Client: The target is a DUF7344 domain-containing protein from Halobiforma: MGEWSRDATELEGIEETDLSTDDLFRLLADRRVRTALLFLRDRPDTTLEQLASIIAAAEADEGETNETGDSYDRIRHELYHSTLPALDEAGLIAFDPQSKRIRVVDVPSTIYSLFDGEAGDGSSS

The starting minibinder is: PSARELIRQAFDNLEKLFDLIELFAKKNPNATAEQIERRFGYAMIFFLDDMRRIRRREKKEQQ

This is the structural model for those sequences.
């Protein structure tokens, strides 16, 4: 009974973001963006430095290896000047460059389900 | 998690993407392949990134 109608609400949620759905997945193609959104999902009060540290650790653990110190500074710089401003403009997060505070604004659960395996074997939700 | 478990997770996520695309096609019967590719094509990168990460893990396990 290939019943698709139960998921219609989730598709409409994606279409209601400030970003067109065509641009949404293009933005999510950056692995760092996906890592950032997964971290922020459960952490409503995060700073640039906290996020950069988490991303650096995650990328080191995944075999990006041995460049942790240099990776942190580069990641923090890219987050501040490029990644976070783009996510803010897309309406996915709120980023204040002065206070360096970050929170997720509106990311549908359907989006997270497309790359939930990147969080490892965390509890299925 | 083992490489085998990571592969299974990657396929599960890909299945969810295909379900989403199929739902879109059902709601938009006049959608062209170009429109579908433009909207959803970038999400295939999630799977490719998973495969690259798993390949690196497999290489480490063989050392």
């Amino acid at each position: 009974m290939g019943e698709w109608s139960r998921d219609a609400t989730e598709l409409e949620g994606i279409e209601e973001t400030d970003l067109s759905t065509d641009d949404l997945f293009r933005l999510l193609a950056d692995r760092r963006v996906r890592t950032a959104l997964l971290f922020l999902r459960d952490r409503p009060d995060t700073t640039l430095e906290q996020l950069a540290s988490i991303i650096a650790a995650a990328e080191a653990d995944e075999g990006e290896t041995n460049e942790t110190g240099d990776s942190y500074d580069r990641i923090r710089h890219e987050l501040y000047h490029s990644t976070l401003p783009a996510l803010d403009e897309a309406g996915l997060i709120a980023f204040d460059p002065q206070s360096k505070r970050i929170r997720v604004v509106d990311v549908p659960s359907t989006i997270y389900s497309l790359f939930d395996g990147e969080a490892g074997d965390g509890s299925s939700s | 998690p083992s490489a085998r478990e990571l592969i299974r997770q990657a396929f599960d996520n890909l299945e969810k993407l295909f379900d989403l695309i199929e739902l879109f096609a059902k709601k938009n019967p006049n959608a062209t392949a170009e429109q579908i590719e433009r909207r959803f094509g970038y999400a295939m990168i999630f799977f490719l990134d998973d495969m690259r990460r798993i390949r690196r893990r497999e290489k480490k396990e063989q050392q």

Consultant: All structures and binding effects here are computed predictions, not laboratory measurements.

Client: Does Lys27Arg + Arg39Tyr + Asp50Gln weaken or strengthen the binder's grip?

Consultant: It strengthens the predicted grip and becomes the baseline. On binder helix 1, Arg27 keeps the salt bridge to target Glu12 and adds Glu15. On helix 2, Tyr39 gives up arginine's polar bonds and lies against target Thr21, Asp22 and Phe25, while Gln50 removes a negative charge near target Glu118. Each could help, but they arrive together and the binder shifts, so none earns sole credit.

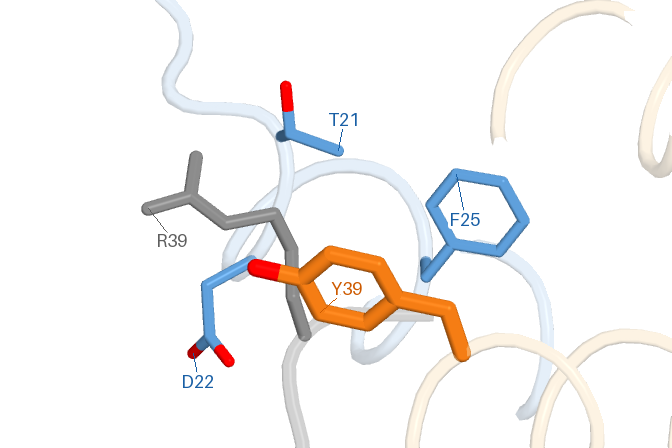
Arg39Tyr is shown by target Thr21, Asp22 and Phe25, with the old side chain gray, the new orange and target residues blue. Each close-up shows one of several predicted models, with close polar atoms joined by dashes; the text follows the consensus of the predictions, so the two can differ.

Client: Is binding gained or reduced with Tyr42Asp?

Consultant: Greatly reduced, the prediction says. Tyr42, on helix 2, covers target Phe25, Arg26 and Ala29; with aspartate, the binder has no reliable placement. A short, charged side chain probably cannot replace a ring on that largely nonpolar surface.

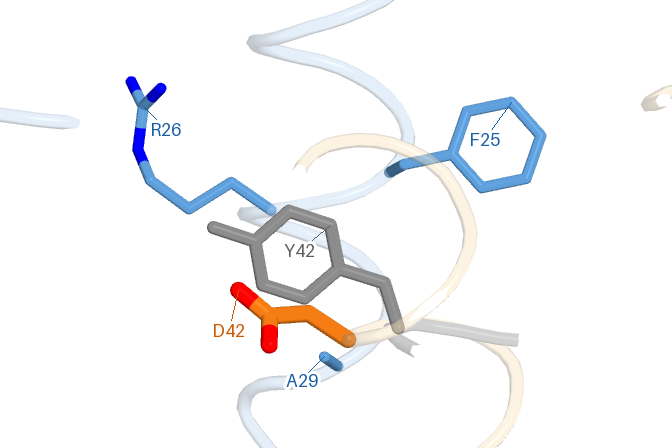
Tyr42Asp is overlaid on the baseline pose beside target Phe25, Arg26 and Ala29.

Client: Would Asp19Asn be worth keeping?

Consultant: Not especially; predicted binding barely changes. Asp19, on helix 1, only grazes target Leu11, and asparagine makes no lasting contact, so the charge seems dispensable.

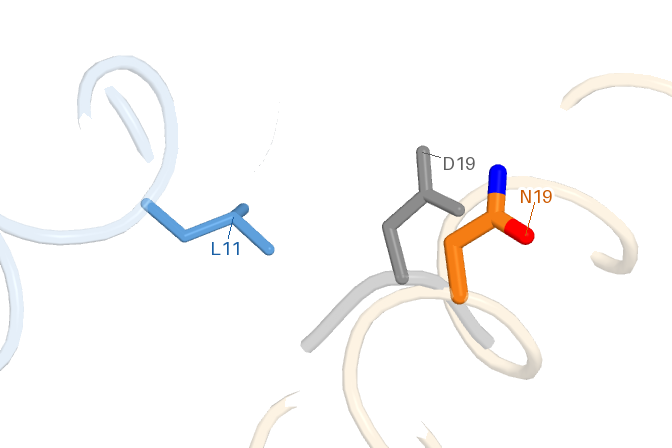
Asp19Asn is shown near target Leu11.

Client: Does the Asn28Asp design bind less or more avidly than the baseline?

Consultant: About equally, as modelled. Neither residue at this binder loop position engages the target, so the added charge has no evident partner.

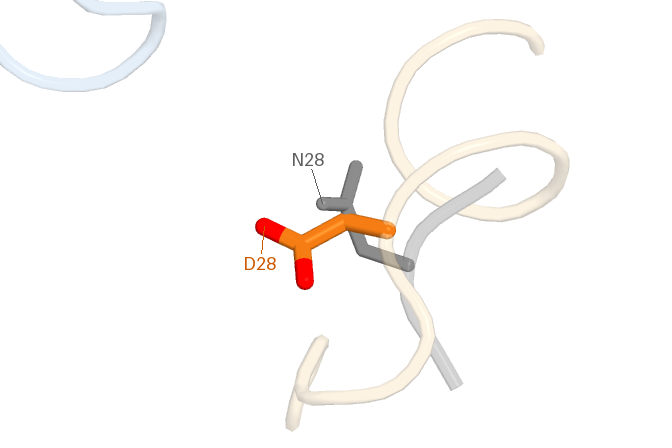
Asn28Asp is shown with no target residue close enough to draw.

Client: Tell me what Leu23Val + Asn30Gly + Tyr42Asp does to affinity.

Consultant: It lowers predicted affinity sharply, leaving no convincing bound arrangement. In the baseline, Leu23 skims target Leu11 and Glu15, and loop residue Asn30 is off the interface. Losing the Tyr42 ring is already damaging alone and could explain this.

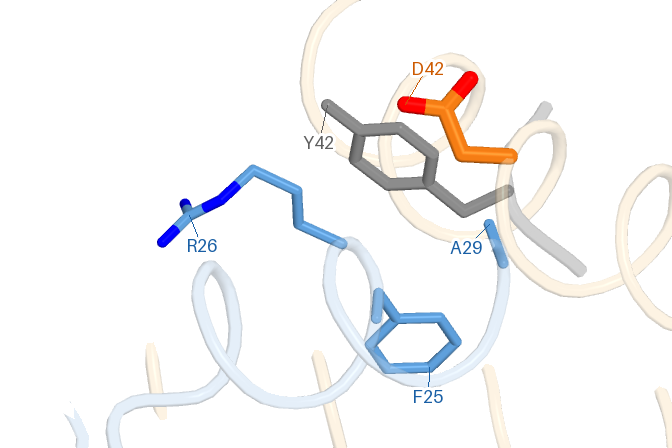
Tyr42Asp is superimposed on the baseline pose by target Phe25, Arg26 and Ala29.

Client: What is the expected outcome of Leu6Tyr + Lys26Tyr + Tyr39Asn?

Consultant: Binding is likely much impaired, and the docking becomes uncertain. Binder Leu6 and Lys26 have no stable target partners, so suspicion falls on Asn39, probably too small and polar to cover target Thr21, Asp22 and Phe25 as tyrosine does.

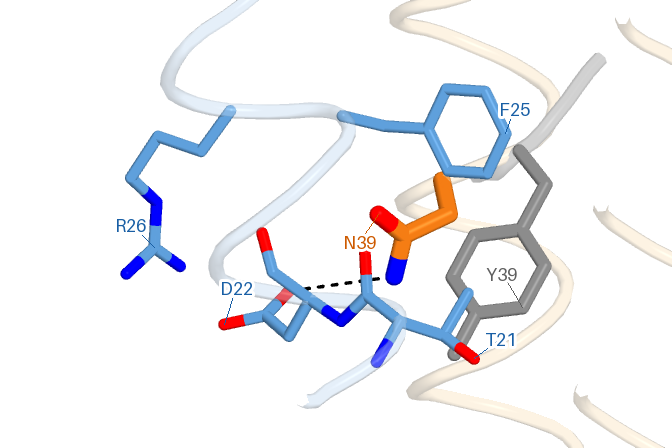
Tyr39Asn is shown with target Thr21, Asp22, Phe25 and Arg26.

Client: Does Leu6Ile + Leu20Val + Phe24Tyr weaken or strengthen the grip?

Consultant: It weakens the modelled grip considerably. On helix 1, Leu20 reaches target Leu11, Ile14 and Phe25, whereas the shorter valine misses Ile14. Binder position 24 still meets target Thr21, and position 6 stays clear. Looser hydrophobic packing is plausible, though the added hydroxyl or rearranged contacts around target Leu114 may contribute.

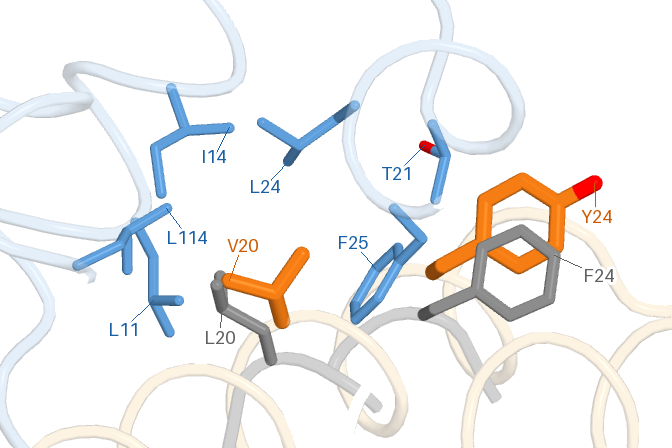
Leu20Val + Phe24Tyr is shown among target Leu11, Ile14, Thr21 and Phe25.

Client: Is binding gained or reduced with Glu22Asp?

Consultant: Neither; it is predicted to stay about level. This helix 1 side chain shortens but keeps its charge, and neither version holds the target.

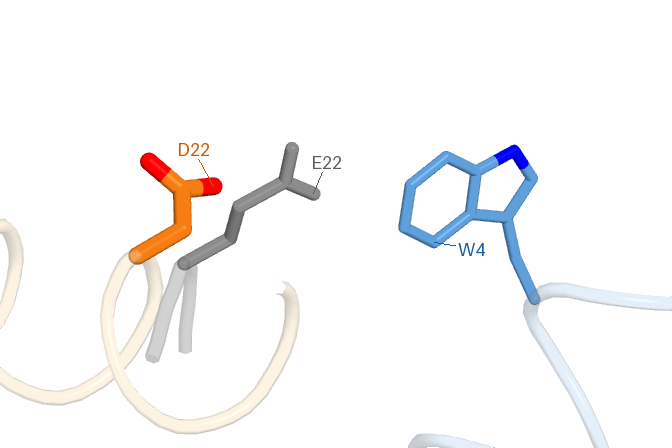
Glu22Asp is shown near target Trp4.

Client: Would Tyr42Lys + Arg53Leu + Lys60Arg be worth adopting?

Consultant: No, predicted binding declines steeply, and no dependable complex emerges. These helix 2 mutations remove the ring over target Phe25 and Arg53's salt bridge to target Glu62, and alter the partner of target Asp61. Given its earlier sensitivity, position 42 is the leading suspect.

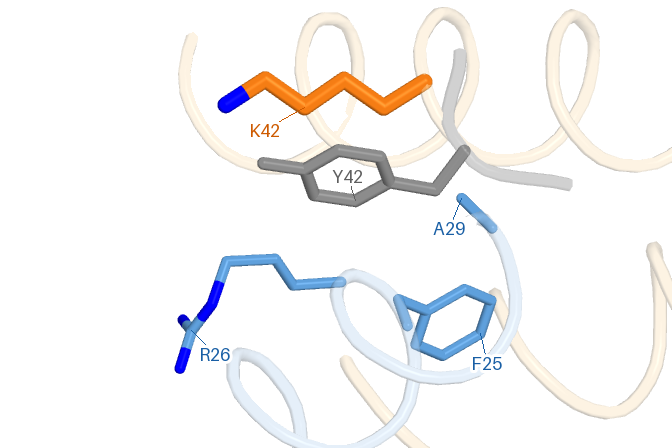
Tyr42Lys is overlaid on the baseline pose against target Phe25, Arg26 and Ala29.

Client: Does Tyr39His + Tyr42Trp + Ile45Leu bind less or more avidly?

Consultant: Far less avidly in the prediction, with no settled placement. Both binder tyrosines around target Phe25 change, as does Ile45, which rests on target Ala29. Aromatic character alone may be insufficient, with size and shape also mattering, but the effects cannot be separated.

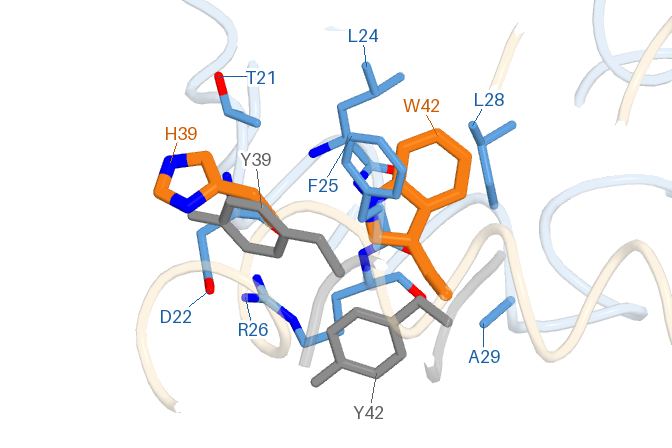
Tyr39His + Tyr42Trp is overlaid on the baseline pose near target Thr21, Asp22, Phe25 and Ala29.

Client: What does Leu6Arg + Leu23Phe + Tyr42Ile do to affinity?

Consultant: It lowers computed affinity greatly. Arg6 gains a salt bridge to target Asp121, and Phe23 leans on target Leu11. Ile42 keeps target Phe25 and Ala29 but trades Arg26 for Leu28, while binder Ile45 loses its contact. The new interactions apparently cannot compensate for losing tyrosine's broad, flat face.

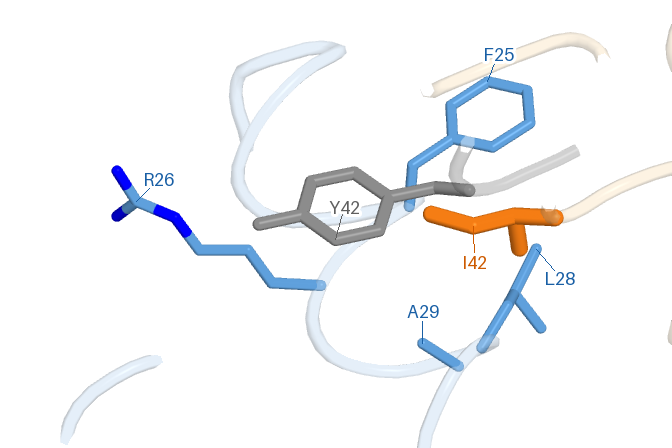
Tyr42Ile is shown with target Phe25, Arg26, Leu28 and Ala29.

Client: What should I expect from Leu23Phe + Arg27Tyr + Asp49Phe?

Consultant: Much poorer predicted binding, without a trustworthy pose. Binder Arg27 pairs with target Glu12 and Glu15, and binder Asp49 with target Arg34. Uncharged rings cannot preserve those salt bridges, which may explain the loss.

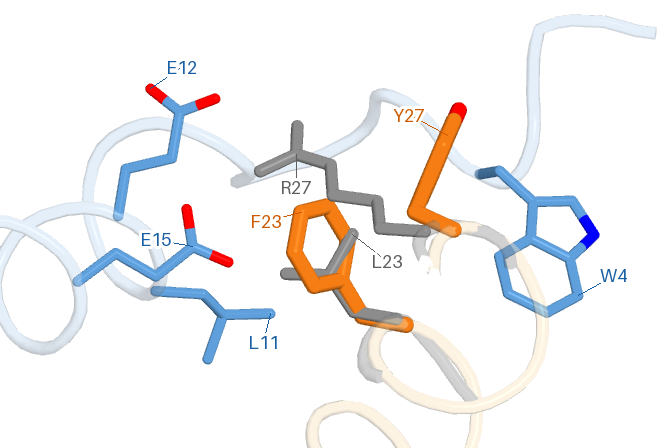
Leu23Phe + Arg27Tyr is overlaid on the baseline pose by target Trp4, Leu11, Glu12 and Glu15.

Client: Does Leu6Met + Phe24Leu + Lys60Arg weaken or strengthen the grip?

Consultant: It weakens the predicted grip. Met6 stays off the interface, the smaller Leu24 still meets target Thr21, and Arg60 merely brushes target Asp61, where lysine forms a salt bridge. Losing either the ring or that bridge could be responsible.

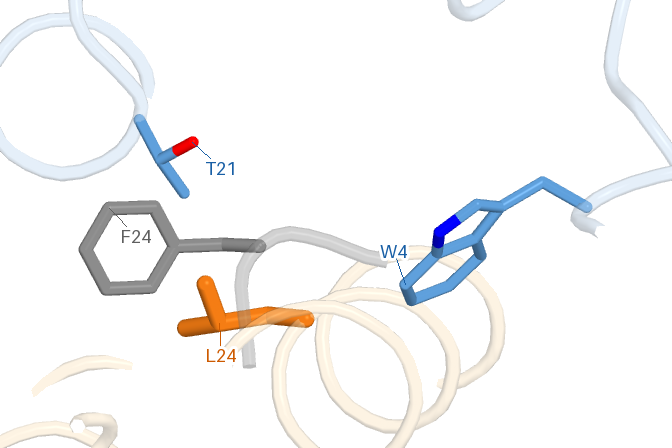
Phe24Leu is shown beside target Trp4 and Thr21.

Client: Is binding gained or reduced with Leu17Asp + Glu22Gln + Ile45Val?

Consultant: Heavily reduced, by prediction, and the binder's position becomes unclear. Leu17, on helix 1, nestles against target Phe25 and Leu114, where burying a charge is probably costly. Val45 also shortens the side chain facing target Ala29, while binder position 22 has no steady partner to lose.

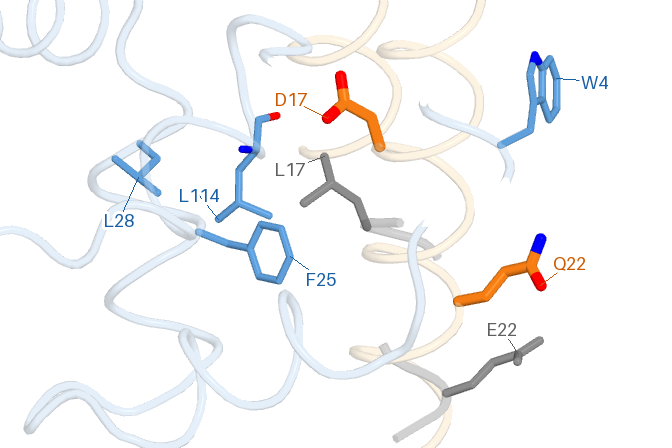
Leu17Asp + Glu22Gln is shown with target Trp4, Phe25, Leu28 and Leu114.

Client: Would Phe46Met be worth keeping?

Consultant: Yes, predicted binding improves, and this becomes the baseline. On helix 2, Phe46 contacts target Arg34, Leu114 and Phe115; methionine contacts Leu28 and Arg34. Its flexible, nonpolar chain may fit better. Binder Gln9 and Asn13 also engage target Asp116, but they do so in the poorer design containing Leu20Val too, so that alone is no explanation.

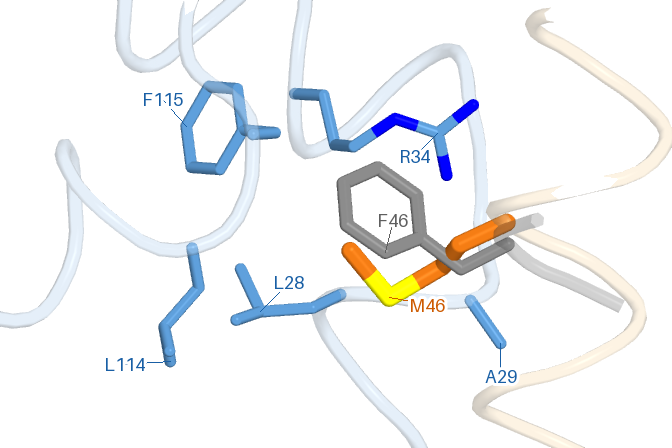
Phe46Met is shown among target Leu28, Arg34, Leu114 and Phe115.

Client: Does Tyr39Arg bind less or more avidly than this baseline?

Consultant: Far less avidly, as predicted, with no well-defined docking. Restoring the starting arginine isolates this position, and suggests that tyrosine's packing against target Thr21, Asp22 and Phe25 outweighs a possible salt bridge to Asp22.

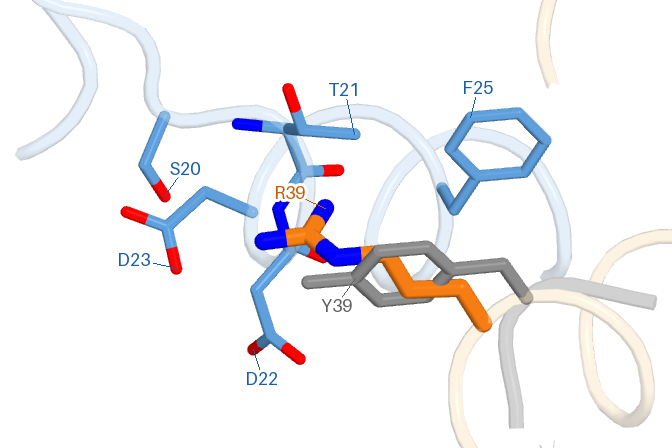
Tyr39Arg is overlaid on the baseline pose near target Thr21, Asp22 and Phe25.

Client: Tell me what Asp12Ser + Leu23Val + Arg53Leu does to affinity.

Consultant: It leaves expected affinity essentially unchanged, so the baseline stands. Binder position 12 stays off the target, and Val23 still reaches target Leu11. Leu53 loses arginine's salt bridge to target Glu62 and hydrogen bond to the Glu118 backbone, yet rests against both residues, so those polar bonds appear optional.

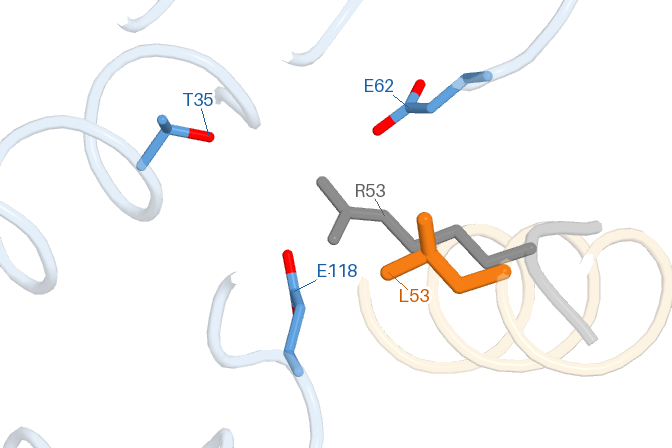
Arg53Leu is shown by target Thr35, Glu62 and Glu118.

Client: Which design is best overall?

Consultant: The one carrying Lys27Arg + Arg39Tyr + Phe46Met + Asp50Gln, with a confidently modelled interface and far better predicted binding than the start: PSARELIRQAFDNLEKLFDLIELFAKRNPNATAEQIERYFGYAMIMFLDQMRRIRRREKKEQQ

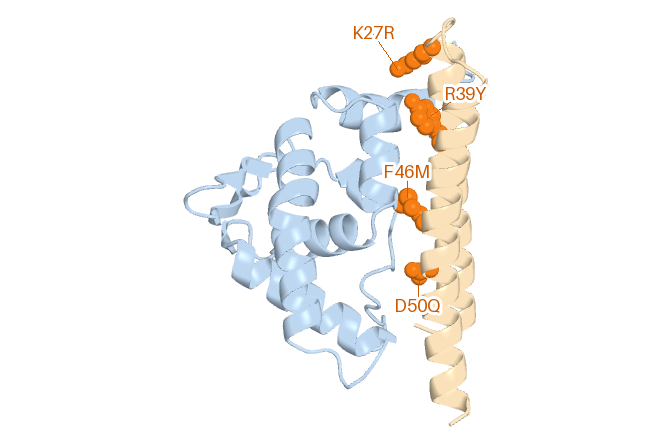
The whole complex shows the target pale blue, the binder pale orange and the mutated side chains as orange spheres.

Client: What does this target want from a binder?

Consultant: The predictions favor close hydrophobic packing around target Phe25. On helix 2, that means tyrosines at 39 and 42 and methionine at 46, each supported by a single mutation. Combined mutations suggest, less firmly, keeping binder Leu17, Leu20 and Ile45, with Arg27 and Asp49 pairing with target Glu15 and Arg34 at the edges. Binder positions 12, 19, 22, 23, 28 and 53 tolerate some change. The predictions argue against replacing either tyrosine, shortening or charging the central leucines, or trading those edge salt bridges for aromatic bulk.